Scientist: A phenylalanine on a helix, flanked by arginine and lysine, marks this site on bacterial translation initiation factor IF-3.

The target sequence is: MTIAKDMMVNDGIRARELRLIDQNGDQLGVKTKAEALKVAEQADLDVVLVAPKAKPPVARIMDYGKYRFEQQKKNVKLVKNKK

The starting nanobody is: EVQLVESGGGLVQPGGSLRLSCAASGRTSSLKTVGWFRQAPGQEREFVALIRWRSGSSDYSDSAKGRFTISRDNAKNTVYLQMNSLKPEDTGVYFCAALLRDPESEIYWGQGTQVTVSS

Folding the sequences together gives this model.
Amino acid sequence: MTIAKDMMVNDGIRARELRLIDQNGDQLGVKTKAEALKVAEQADLDVVLVAPKAKPPVARIMDYGKYRFEQQKKNVKLVKNKK
Amino acid sequence: EVQLVESGGGLVQPGGSLRLSCAASGRTSSLKTVGWFRQAPGQEREFVALIRWRSGSSDYSDSAKGRFTISRDNAKNTVYLQMNSLKPEDTGVYFCAALLRDPESEIYWGQGTQVTVSS
């Protein structure tokens, strides 16, 4: 799954309501941002906006840190000099 | 912003062991994920291991499983990589990497520490 370049995670998500997909791929329905964050926190995971143009936007519960680390091999631009 | 300083690299014979350290400073209360990457000359940087700061759980690359162990000391804001049964293929510069909990955190990198495994 490819996350959009301007993706929003957790508190960075601006949408008030989201269609939420849990870590197992199950749809949890439309939730507020606050409800989605609570579900993710209880699982020690994150809320990641995966379809920002959908109405409502679609978000997934996933381990964002692991995703970011694993994406380093696929990114031809190394971020070593970003400060 | 967080700063990372690696240490513990060196020259070792095949089958040997090394323990790398990564000391974090700055916004360490915001650490989310810390880990290790390595890069051999002419190769892309490759994931080795990560540890989740809050839970302490870890994941490893296929090449690291069974030989390397990542751990942390929260009081010292330090992450370790214990490397056993080292092979010449493990030679490279080992970089510490960290991601903060901030929604748009960049990955922060240390300067790297050289590990050389020579027969």

Colleague: All structures and outcomes here are predictions, not measurements. Numbering is sequential along each chain, with no antibody scheme, and every mutation is on the nanobody.

Scientist: What does Ile107Ser do? This CDR3 isoleucine rests against target Arg68, Phe69 and Gln72.

Colleague: Predicted binding is greatly reduced, and no reliable pose emerges. Serine is probably too small and polar to cover the phenylalanine.

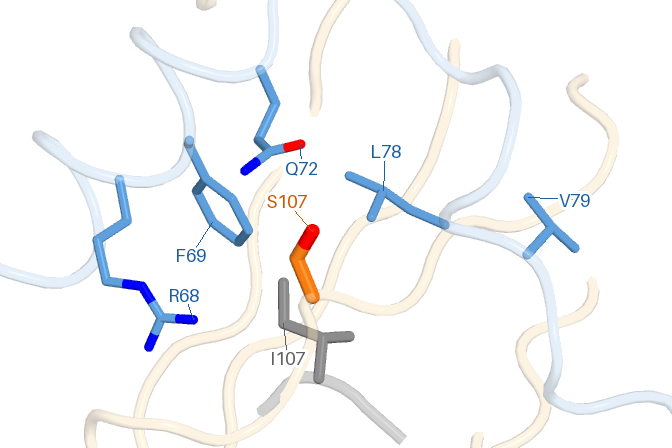
Ile107Ser near target Arg68, Phe69 and Gln72, with the old side chain gray, the new one orange and target residues blue. In every panel, a dashed line is a polar contact in that particular model; the text goes by what most predictions agree on, which may be fewer bonds.

Scientist: And Gly35Asn in CDR1, where glycine just grazes target Phe69?

Colleague: It is expected to hurt badly, leaving the pose uncertain. There may be no room for a side chain there.

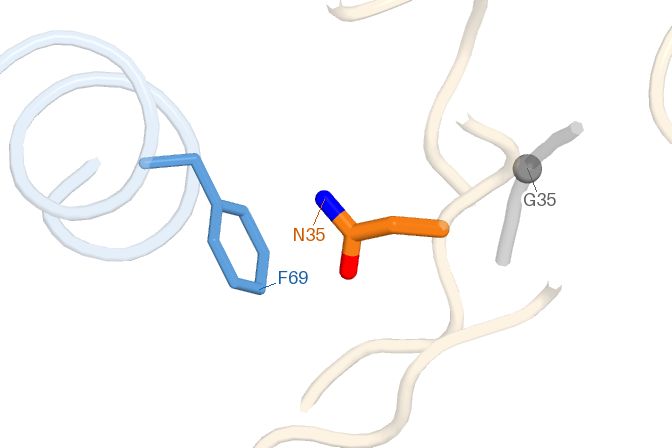
Gly35Asn beside target Phe69.

Scientist: What about Leu99Gly, Pro103Ile and Ser105Asp in CDR3? Leu99 contacts target Arg68, Pro103 meets Asp11 and Gly12, and Ser105's backbone hydrogen-bonds to Arg68.

Colleague: Together they are predicted to diminish binding. No dependable pose remains to explain it, though losing leucine's bulk could contribute.

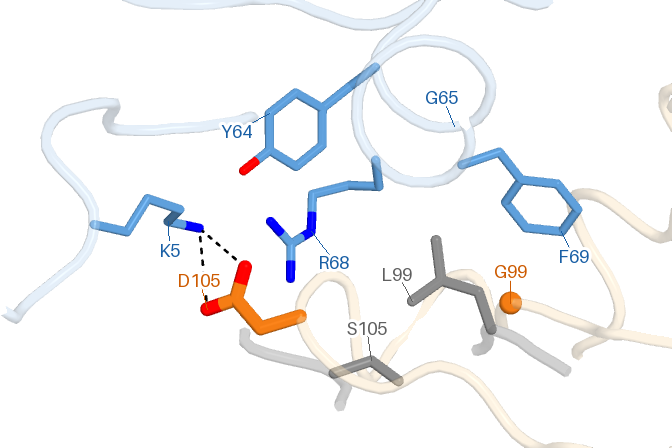
Ser105Asp and Leu99Gly near target Tyr64, Arg68 and Phe69.

Scientist: Suppose Ser105Asp comes with Lys32His, Arg54Ser and Glu104Leu? Lys32 salt-bridges target Asp46, Arg54 brushes Asp44, and Glu104 has no lasting contact.

Colleague: Predicted binding is improved, making this the current lead. His32 hydrogen-bonds to target Asp46 and Ser54 to Asp44. Leu104 settles against Val9 and Tyr64, a plausible home for a hydrophobic side chain, while Asp105 adds a salt bridge to Arg68. This trial cannot apportion the credit.

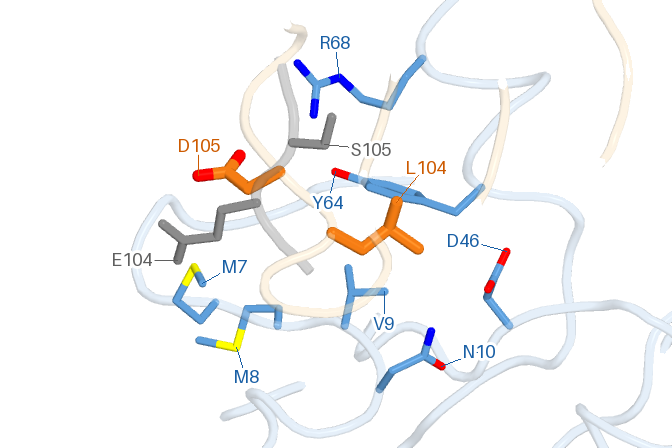
Glu104Leu and Ser105Asp near target Val9, Tyr64 and Arg68.

Scientist: Then what of Asp105Ser alone, replacing that partner of target Arg68?

Colleague: Reverting is expected to hurt. Serine hardly reaches Arg68, and Leu104 loses target Val9 and Tyr64, so aspartate seems to steady the loop.

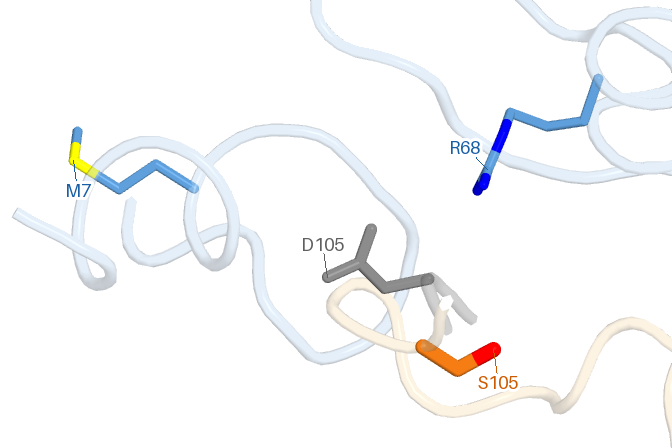
Asp105Ser near target Met7 and Arg68.

Scientist: How about Asp59Ser in CDR2? The aspartate salt-bridges target Lys66 and lies near target Asp63.

Colleague: That is predicted to boost binding, and it joins the current lead. Serine still touches Lys66, and binder Arg52 gains bonds to target Asp44. Relieving repulsion from Asp63 may outweigh the lost salt bridge.

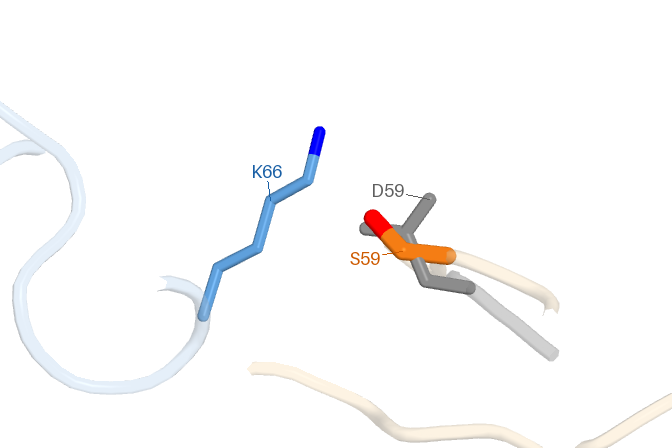
Asp59Ser beside target Lys66.

Scientist: Does Glu106Trp matter? This CDR3 glutamate has no stable target partner.

Colleague: Predicted binding is essentially unchanged. Tryptophan finds no partner either, so the current lead keeps glutamate.

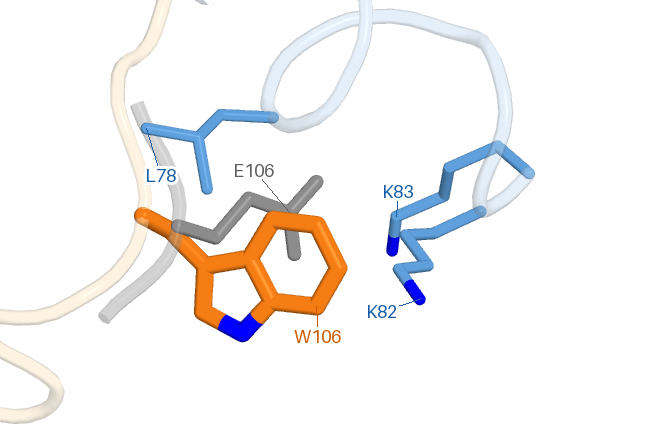
Glu106Trp with target Leu78, Lys82 and Lys83.

Scientist: What about Arg101Lys, Pro103Asn and Asp105Asn? Arg101 makes no steady contact. Pro103 now touches target Asp6, while Asp105 touches Lys5 and bonds to Arg68 through its own backbone.

Colleague: The set is expected to help and becomes the current lead. Lys101 and Asn103 stay free of the target. Asn105 keeps the backbone bond, nestles against target Asp6 and Tyr64, and hydrogen-bonds to Tyr64 and the Met7 backbone. Its amide can donate as well as accept hydrogen bonds, which may explain the gain, though it isn't tested alone.

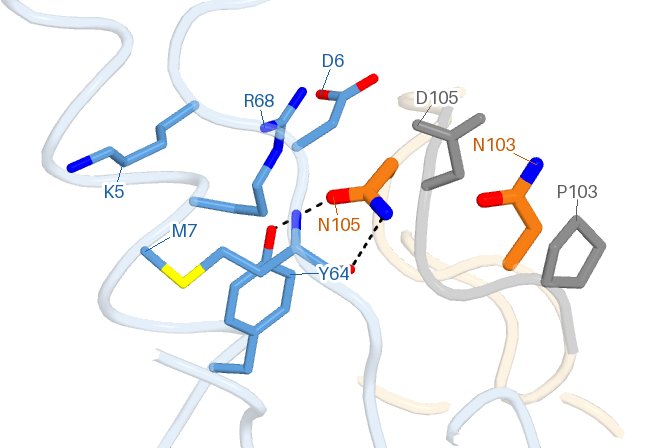
Asp105Asn and Pro103Asn near target Asp6, Met7, Tyr64 and Arg68.

Scientist: And Val34Ile, Arg52Thr, Ser54Leu and Ala97Ile? Val34 skims target Phe69 and Ala97 rests on it. Arg52 salt-bridges target Asp44, Asp46 and Asp63, and Ser54 bonds to Asp44.

Colleague: Predicted binding is sharply reduced. The pose moves, Ile97 stays on Phe69 and Ile34 loses touch. Thr52 manages only a hydrogen bond to Asp63, and Leu54 cannot bond to Asp44. The acidic patch probably misses its partners.

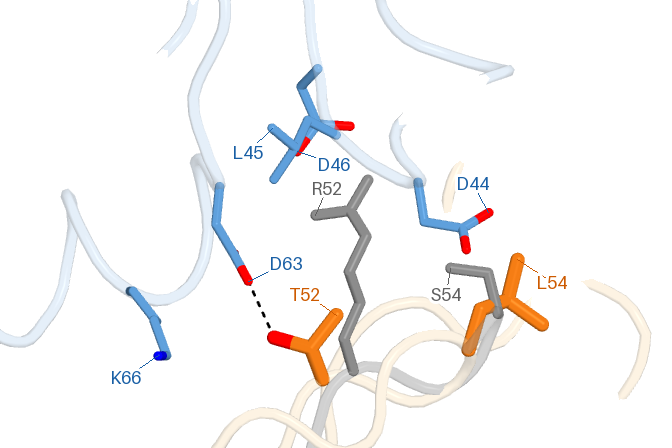
Arg52Thr and Ser54Leu near target Asp44, Asp46 and Asp63.

Scientist: What of Ser54Ile, Ser57Gly, Ser59Asp and Glu106Lys? Ser54 bonds to target Asp44, Ser59 touches Lys66, and the others lack steady contacts.

Colleague: They are predicted to diminish binding. Asp59 regains the Lys66 salt bridge, but Ile54 leaves Asp44 and binder Arg52 releases target Leu45. That fits the earlier preference for serine at 59, without isolating it.

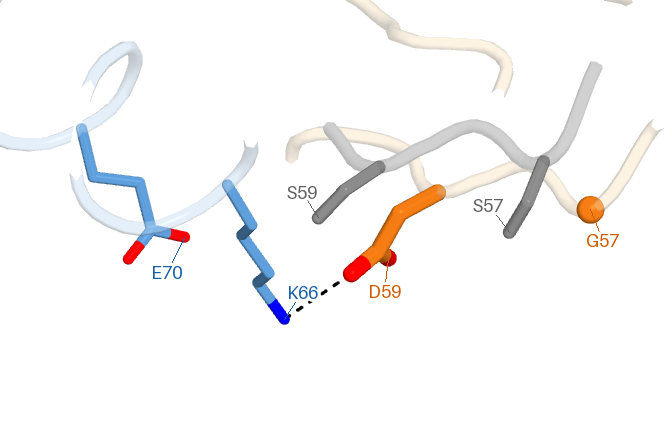
Ser59Asp and Ser57Gly near target Lys66 and Glu70.

Scientist: And Arg52Trp alone? Besides its salt bridges, this CDR2 arginine bonds to the target backbone at Asp44 and Leu45.

Colleague: Expect it to hurt greatly. Tryptophan lies against Asp44 and Leu45 without those bonds, and binder Ser54 loses its hydrogen bond too. Bulk apparently cannot replace arginine's charge and hydrogen-bond donors.

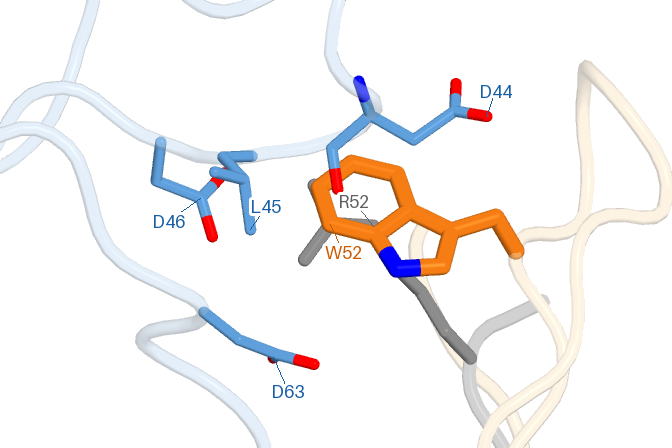
Arg52Trp among target Asp44, Leu45, Asp46 and Asp63.

Scientist: How do Gly35Glu, Ser55Arg and Leu104Phe fare? Gly35 borders target Phe69, Ser55 hydrogen-bonds to Asp44, and Leu104 sits on Val9 and Tyr64.

Colleague: Predicted binding is much reduced, with no trustworthy pose. Crowding at 35 is a suspect, given the asparagine result, but the others may contribute.

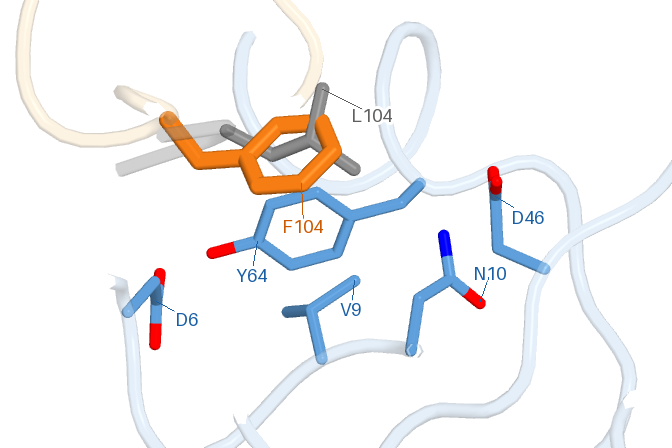
Leu104Phe near target Val9 and Tyr64.

Scientist: What about Ser54Arg, Ser55Arg, Asn105Ser and Glu106Asp? Both serines bond to target Asp44, Asn105 engages Asp6, Met7, Tyr64 and Arg68, and Glu106 is free.

Colleague: These are expected to hurt severely. In an altered pose, both arginines reach target Glu41 and neither hydrogen-bonds to Asp44. Ser105 retains only its backbone bond to Arg68. Extra positive charge seems no substitute for a close fit.

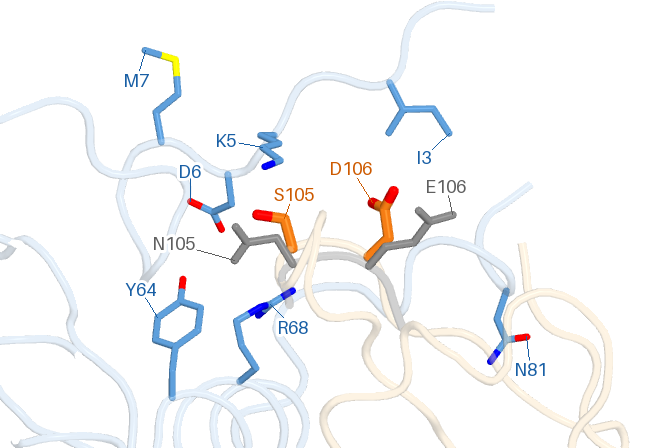
Asn105Ser and Glu106Asp near target Met7, Tyr64 and Arg68.

Scientist: And Ser55Gln, Ser59Val, Ala98Phe and Leu104Arg? Ser55 bonds to target Asp44, Ser59 meets Lys66, Ala98 grazes Phe69, and Leu104 covers Val9 and Tyr64.

Colleague: They are predicted to diminish binding greatly. The nanobody repositions, Gln55 touches Asp44 without bonding, and Val59 and Phe98 make only glancing contact. Arg104 leaves the hydrophobic patch, which probably suits a charge poorly.

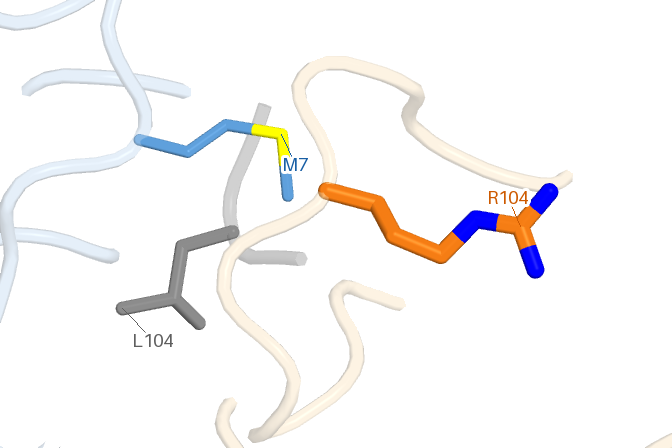
Leu104Arg near target Met7, with the old binder overlaid on the new pose.

Scientist: What happens with Arg52Tyr, Ser55Tyr and Asn105Phe? Arg52 and Ser55 hold the target's acidic patch, and Asn105 bonds to Met7, Tyr64 and Arg68.

Colleague: Predicted binding is heavily reduced, and the pose changes. Tyr52 bonds to target Asp46 and the Gly65 backbone but forms no salt bridges. Tyr55 merely touches Asp44, and Phe105 turns to Ala4 and Lys5. Rings seem poor replacements in these polar networks.

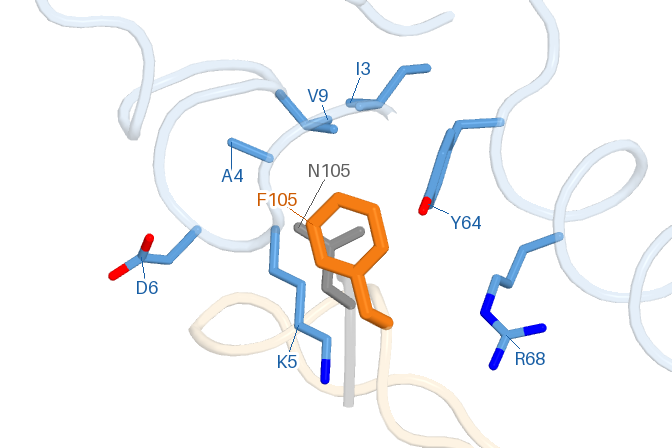
Asn105Phe near target Ala4, Lys5, Tyr64 and Arg68.

Scientist: Then Thr33Ser, Ser59Phe and Leu99Asn? Thr33 and Leu99 both contact target Gly65 and Phe69, Leu99 also reaches Arg68, and Ser59 touches Lys66.

Colleague: The combination is expected to hurt a great deal. Phe59 still meets Lys66, but Ser33 scarcely reaches the helix and Asn99 keeps only Phe69. Thinner nonpolar cover is a likely cause.

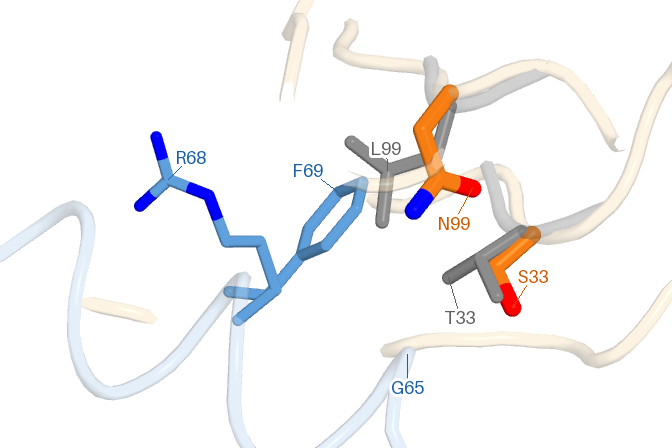
Leu99Asn and Thr33Ser near target Gly65, Arg68 and Phe69.

Scientist: What about Tyr108Phe, at a CDR3 position without steady target contact?

Colleague: Predicted binding stays about level. Phenylalanine makes no contact either, so the hydroxyl seems dispensable, and the current lead stands.

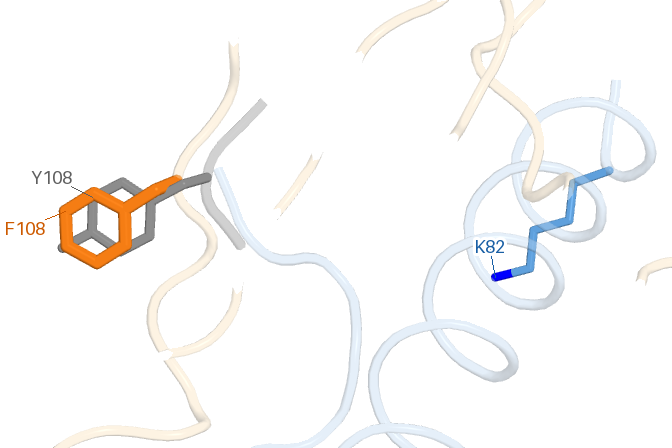
Tyr108Phe with target Lys82.

Scientist: And Ser55Pro, Ala98Arg, Asn105Arg and Tyr108Leu? Ser55 bonds to target Asp44, Ala98 skims Phe69, Asn105 bonds to Met7, Tyr64 and Arg68, and Tyr108 is free.

Colleague: They are predicted to diminish binding sharply. Arg105 keeps only the backbone bond to Arg68, and Arg98 adds no contact. Pro55 cannot donate a hydrogen bond, and binder Ser54's bond and Arg52's salt bridge to Asp44 vanish too. Both polar networks appear weakened.

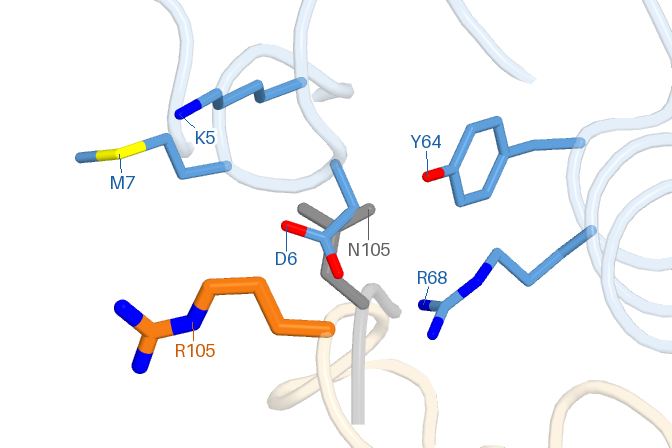
Asn105Arg near target Met7, Tyr64 and Arg68.

Scientist: How about His32Tyr, Leu99Lys and Leu104Arg? His32 hydrogen-bonds to target Asp46, while the leucines cover the Phe69 helix and Val9.

Colleague: Predicted binding is greatly reduced. Without a credible pose the cause is uncertain, but charges replacing leucines near target Arg68 could cost packing and add repulsion.

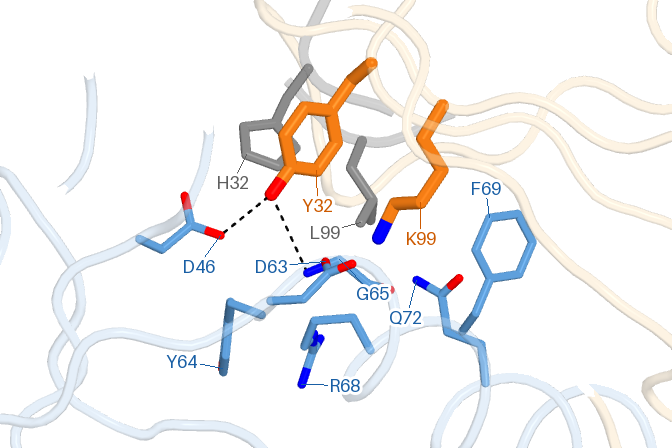
His32Tyr and Leu99Lys near target Asp46, Arg68 and Phe69.

Scientist: Which design comes out best overall?

Colleague: The current lead, with a confidently modelled interface and greatly improved predicted binding over the start. It carries Lys32His, Arg54Ser, Asp59Ser, Arg101Lys, Pro103Asn, Glu104Leu and Ser105Asn.

Its sequence is: EVQLVESGGGLVQPGGSLRLSCAASGRTSSLHTVGWFRQAPGQEREFVALIRWSSGSSSYSDSAKGRFTISRDNAKNTVYLQMNSLKPEDTGVYFCAALLKDNLNEIYWGQGTQVTVSS

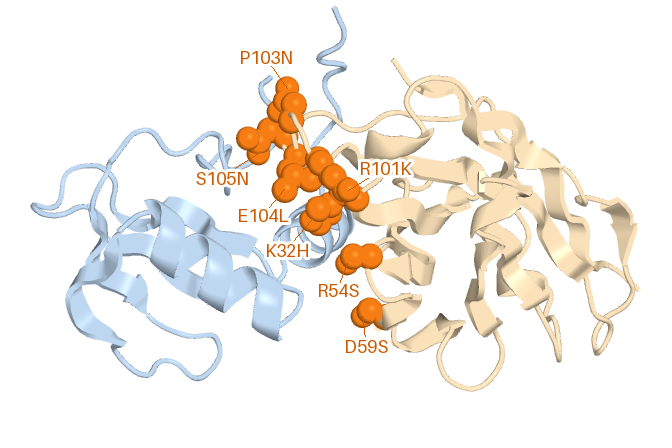
The final complex, with the target pale blue, the binder pale orange and side chains that differ from the start as orange spheres.

Scientist: So what does this target want from a binder?

Colleague: The predictions favor close, largely nonpolar cover for target Phe69, from binder Thr33, Phe37, Phe47, Leu50, Ala97, Leu99 and Ile107, with glycine kept at 35. For the acidic patch of target Asp44, Asp46 and Asp63, they favor Arg52, supported by hydrogen bonds from His32, Ser54 and Ser55, and neutral serine at 59. Toward target Met7, Val9 and Tyr64, they favor hydrophobic Leu104 beside hydrogen-bonding Asn105, though these arrived with other mutations.

Binder positions 106 and 108 tolerate the single mutations tried. The predictions argue against serine at 107, a side chain at 35, an acid at 59 and losing arginine at 52. Less directly, they discourage bulk at 54, 55 and 105, and charge at 99 and 104.